Researcher: Which surface of the target does this minibinder cover?

Modeller: A mostly helical patch, mixing aromatic, aliphatic and charged side chains, on a bacterial protein from the family of mannosyltransferase OCH1 and related enzymes. All structures and binding outcomes here are computed predictions, not measurements.

Researcher: The target sequence is: MIPKIIHYCWFGRSPLSELTKQCIASWEKYCPEYKIIRWDENNVDLNSCSFVRQAYKEKKWAFVSDYVRLKVVNEYGGIYLDTDVELIKPLDDLLIYPAYIGL

The starting binder is: DSNDKFVKLLVSMMDVLDKLEKKKPDPKEAFKALKKIFEELASEMASSSNPPFASDVEEFVELLLKAYENGLMSLREFIRILKMFFEFLKEKFQ

What happens with lysine in place of Ile81, in the binder's fourth helix?

Modeller: It comes out behind the incumbent, the best design so far. Lysine keeps isoleucine's contact with target Asp66 and adds a salt bridge, but lies near the like-charged target Arg69. Binder Glu77 and Arg80 lose their salt bridges, suggesting that the added charge upsets an existing network.

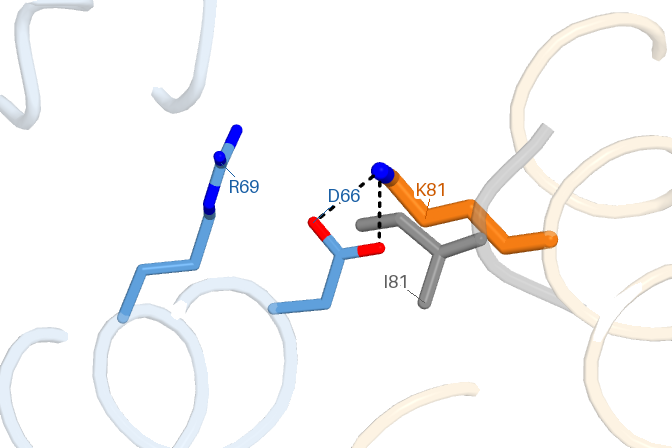
Lysine in place of binder Ile81, with the old side chain gray, the new one orange, and target Asp66 and Arg69 blue. These views use one predicted model apiece and draw its polar contacts as dashes; a bond that most other predictions lack is treated as absent in the text.

Researcher: What about glutamate in place of Asp56, in helix 3, with serine in place of Phe88, in helix 4?

Modeller: The calculation disfavors this design. Glutamate still hydrogen-bonds to target Ser50, though not to the backbone of target Phe51. Phenylalanine rests against target Phe51, Gln54, Ala55, Lys60 and Phe63, whereas serine reaches only Phe63. Lost packing is a plausible cause, but the mutations are not separated.

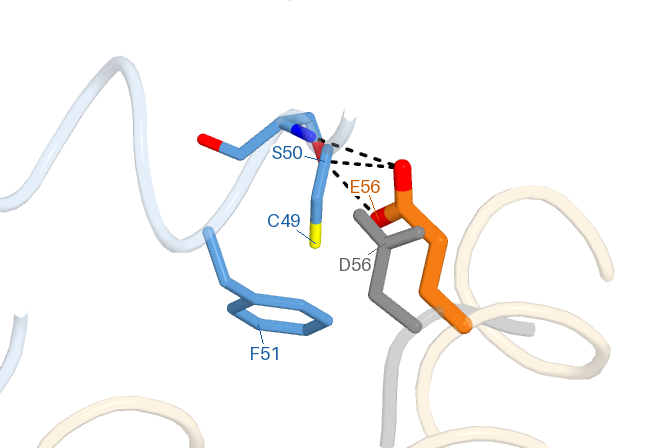
Glutamate in place of binder Asp56, beside target Cys49, Ser50 and Phe51.

Researcher: And asparagine in place of Glu77 with glycine in place of Leu89, both in helix 4?

Modeller: That falls far behind in the prediction. In the incumbent, the glutamate pairs with target Arg69 and the leucine touches target Phe51. The variant has no reliable placement, so I can only infer that removing a charge and putting flexible glycine in a helix may both hurt.

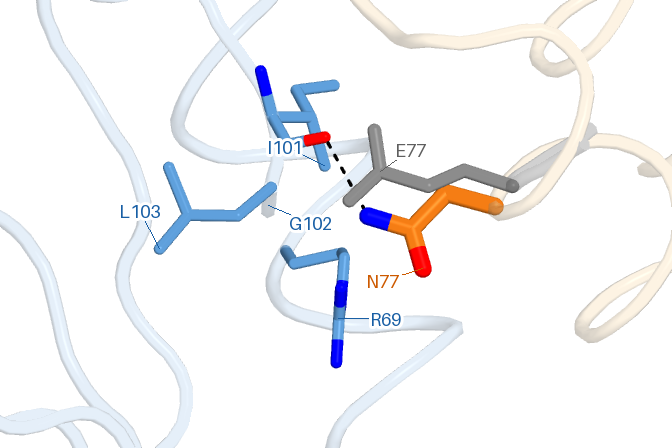
Asparagine in place of binder Glu77, with target Arg69, Ile101, Gly102 and Leu103.

Researcher: How about leucine in place of Phe88 and alanine in place of Leu89?

Modeller: The calculation strongly disfavors them. Both original side chains lie against target Phe51, and shrinking them together may leave too little nonpolar cover. The modelled arrangement is too uncertain to show new contacts.

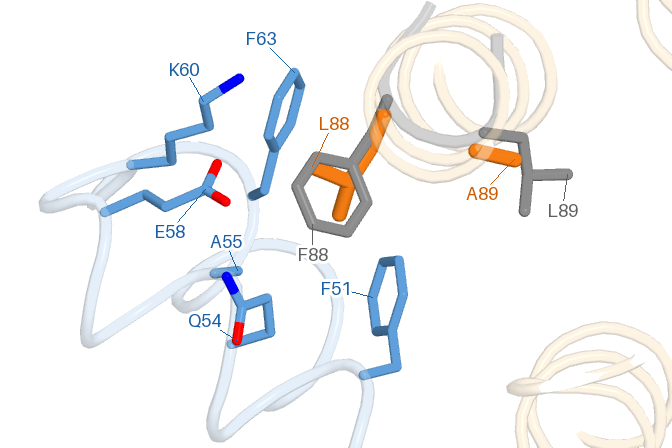
Leucine and alanine in place of binder Phe88 and Leu89, near target Phe51, Lys60 and Phe63.

Researcher: What does histidine in place of Asp56 do?

Modeller: It comes out behind. Histidine keeps the hydrogen bonds to target Ser50 but loses aspartate's bond to the backbone of target Phe51. A carboxylate may suit the backbone amides at this helix's start better.

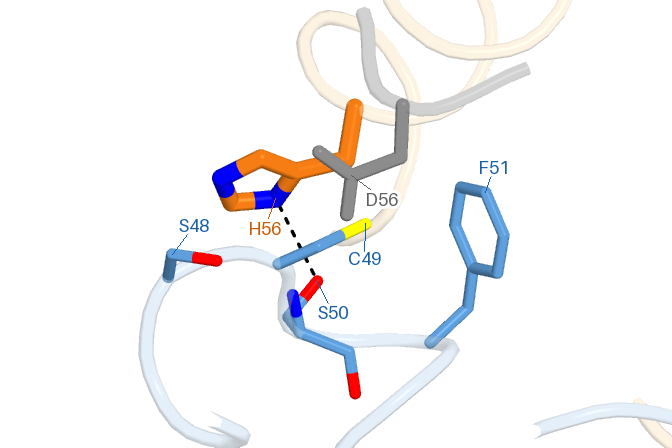
Histidine in place of binder Asp56, beside target Ser48, Cys49, Ser50 and Phe51.

Researcher: And glutamate in place of Asp56 with leucine in place of Phe85, in helix 4?

Modeller: This design is favored by the calculation and becomes the incumbent. Glutamate hydrogen-bonds to target Ser50 without aspartate's backbone bonds. Leucine preserves the ring's contacts with target Phe51 and Phe63, and binder Met84 gains target Asp66. Leucine may fit more comfortably, but neither mutation can take the credit alone.

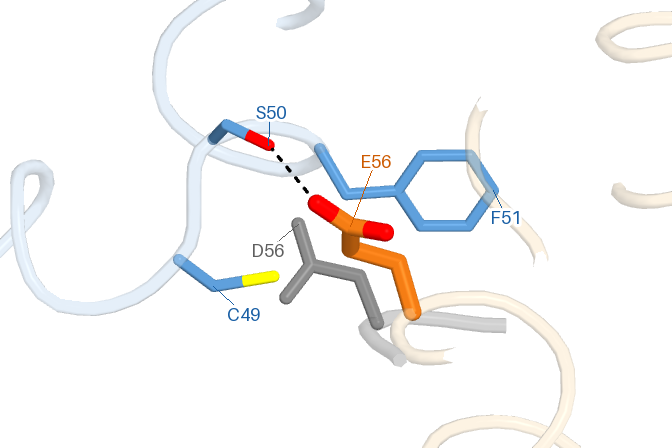
Glutamate in place of binder Asp56, with target Cys49, Ser50 and Phe51.

Researcher: What about leucine in place of Met73, in the loop between those helices?

Modeller: It comes out ahead and is carried forward. Either side chain only grazes target Arg69 and Leu70, but binder Ile81 now reaches that leucine, so the benefit may be indirect.

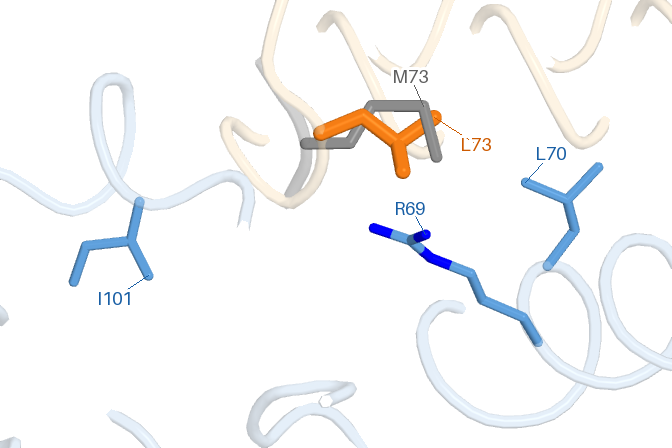
Leucine in place of binder Met73, near target Arg69, Leu70 and Ile101.

Researcher: And tyrosine in place of Leu64, in helix 3, with asparagine in place of Ser74, in the loop?

Modeller: The prediction puts that far behind. Tyrosine still meets target Leu70, while asparagine loses serine's faint touch on target Gly102. Binder Glu59 loses a hydrogen bond to target Tyr67, and binder Leu63 and Lys66 lose contacts with target Asn74. The bulky ring may displace helix 3, though the loop mutation could contribute.

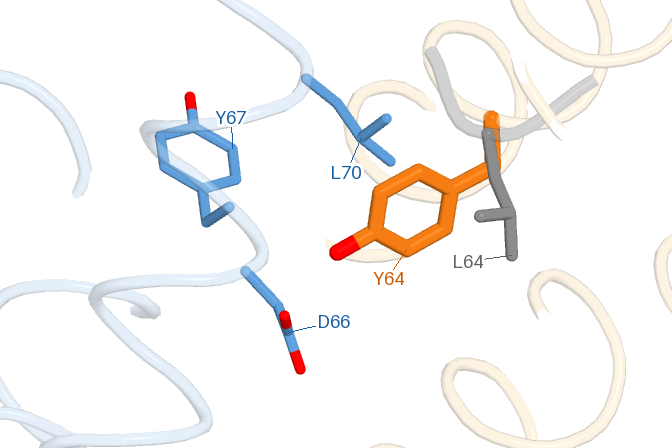
Tyrosine in place of binder Leu64, beside target Asp66, Tyr67 and Leu70.

Researcher: How does valine in place of Ile81 fare?

Modeller: It is disfavored. Isoleucine spans target Asp66 and Leu70, while the shorter valine reaches only Asp66. Binder Leu73 picks up target Leu70, apparently without compensating, and binder Glu59 loses its bond to target Tyr67.

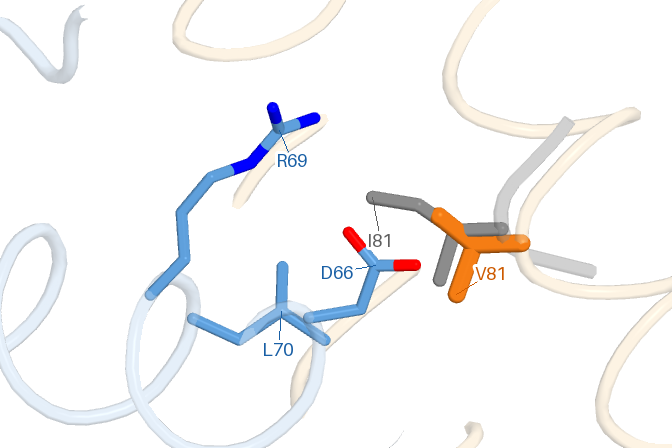
Valine in place of binder Ile81, with target Asp66, Arg69 and Leu70.

Researcher: What about glycine in place of Met84, in helix 4?

Modeller: It comes out about level, so the incumbent stays. Methionine lies against target Ala62, Phe63 and Asp66, whereas glycine just brushes Phe63. That packing seems dispensable.

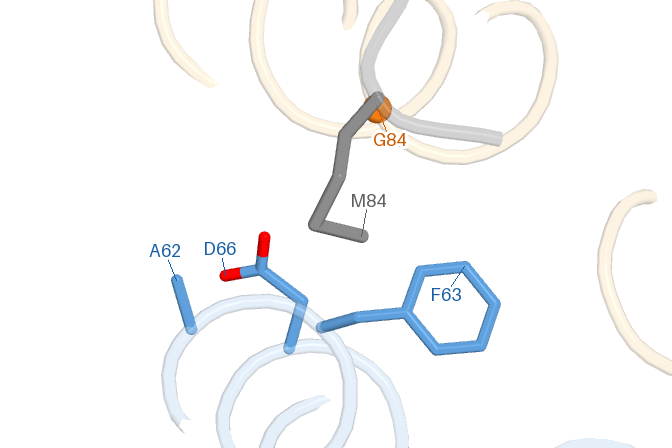
Glycine in place of binder Met84, near target Ala62, Phe63 and Asp66.

Researcher: And glutamine in place of the loop's Leu72, with glutamate in place of Met84?

Modeller: The calculation has no real preference, and neither is kept. Glutamine touches target Val73 as leucine does. Glutamate hydrogen-bonds to the backbone of target Phe63 but approaches the like-charged target Asp66, so gains and costs may cancel.

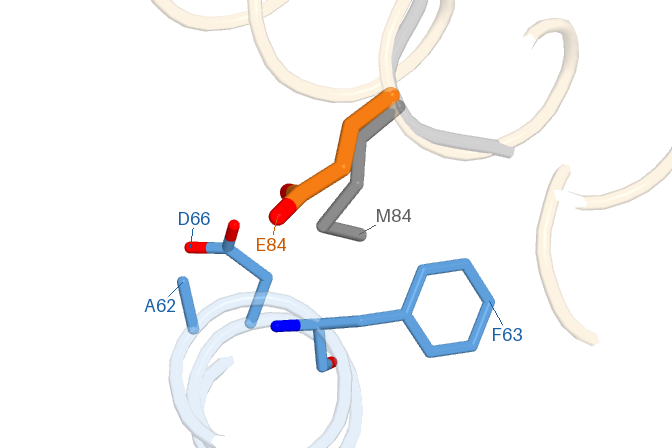
Glutamate in place of binder Met84, beside target Ala62, Phe63 and Asp66.

Researcher: What about isoleucine in place of Phe88 and methionine in place of Lys92, toward the end of helix 4?

Modeller: The pair comes out ahead and joins the incumbent. Isoleucine keeps the ring's partners and adds target Gln54. Methionine trades lysine's salt bridge with target Glu58 for packing against target Ser50, Phe51 and Gln54. Better nonpolar coverage here may outweigh losses elsewhere, though the individual contributions are unknown.

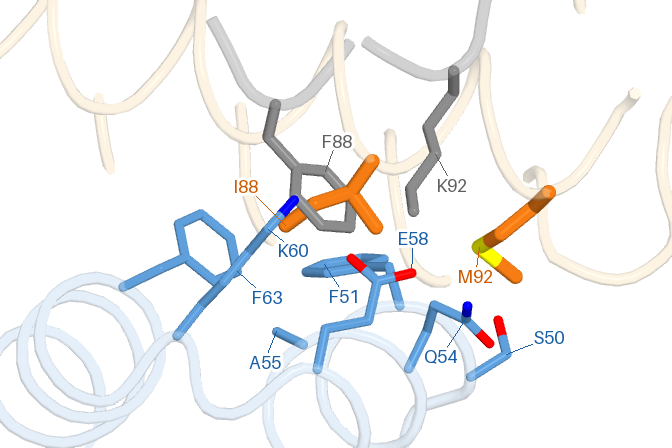
Isoleucine and methionine in place of binder Phe88 and Lys92, near target Ser50, Phe51, Gln54, Glu58 and Phe63.

Researcher: And serine in place of the N-terminal Asp1, with valine in place of Ala54, in helix 3?

Modeller: The prediction is essentially unchanged, and the incumbent stands. Neither position touches the target consistently, before or after.

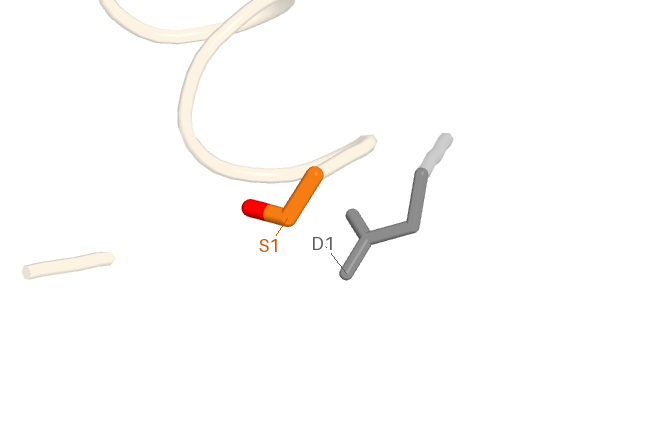
Serine in place of binder Asp1, with no target residue near enough to draw.

Researcher: What does glycine in place of Lys24, in a loop, do?

Modeller: It is heavily disfavored by the calculation. Neither residue makes lasting contact with the target, so the interface doesn't explain this. Glycine might loosen the binder's fold.

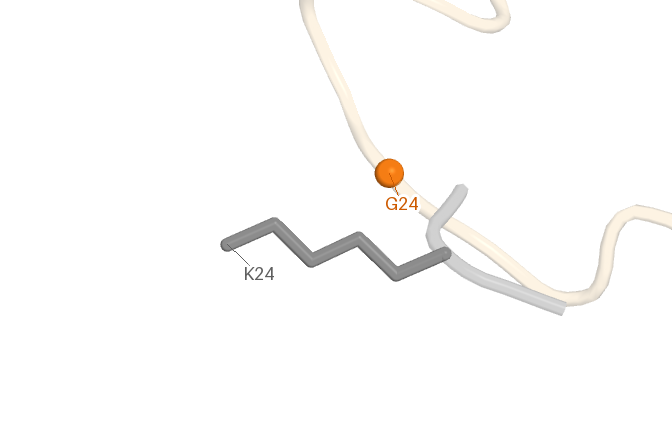
Glycine in place of binder Lys24, with no target residue close enough to show.

Researcher: How about glutamine in place of Glu91, in helix 4?

Modeller: It roughly ties and is not kept. A salt bridge to target Lys60 becomes a hydrogen bond, perhaps offset by relieving repulsion from target Glu58.

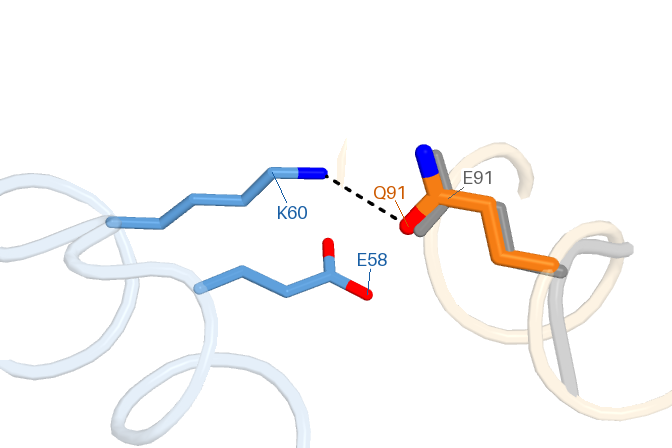
Glutamine in place of binder Glu91, beside target Glu58 and Lys60.

Researcher: And glycine in place of Met84 with isoleucine in place of Glu91?

Modeller: That comes out about even, leaving the incumbent unchanged. Glycine gives up nearly all of methionine's packing against target Lys60 and Phe63, and binder Ile88 loses those partners too. The new isoleucine exchanges the salt bridge for packing against target Gln54 and Glu58, which may compensate.

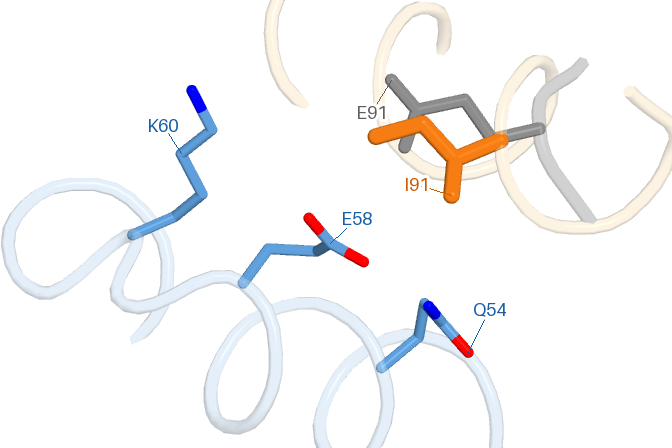
Isoleucine in place of binder Glu91, with target Gln54, Glu58 and Lys60.

Researcher: Which design is best overall?

Modeller: The binder carrying Glu56, Leu73, Leu85, Ile88 and Met92 comes out far ahead of the start, with a confidently predicted interface. Its sequence is: DSNDKFVKLLVSMMDVLDKLEKKKPDPKEAFKALKKIFEELASEMASSSNPPFASEVEEFVELLLKAYENGLLSLREFIRILKMLFEILKEMFQ

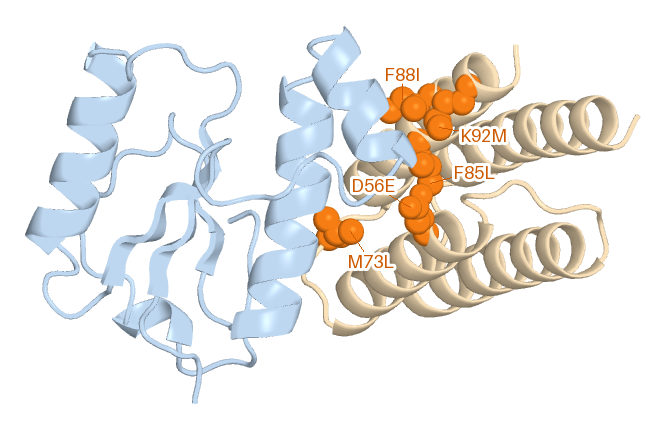
The final complex, with the target pale blue, the binder pale orange and side chains changed from the start as orange spheres.

Researcher: What does this target want from a binder?

Modeller: The predictions favor nonpolar cover over target Phe51 and Phe63, supplied by binder Phe60 and sizeable aliphatic side chains at 85, 88 and 92. They favor leucines at binder 64 and 73 around target Leu70, and isoleucine at 81 over valine or lysine. The preferred design also has a carboxylate at binder 56 facing target Ser50, and binder Glu77 and Arg80 paired with target Arg69 and Asp66.

Binder positions 84 and 91 appear tolerant. The predictions argue against histidine at 56, glycine at 24 and shrinking 88 and 89 together. On evidence from paired mutations only, they also discourage serine at 88, tyrosine at 64 with asparagine at 74, and asparagine at 77 with glycine at 89.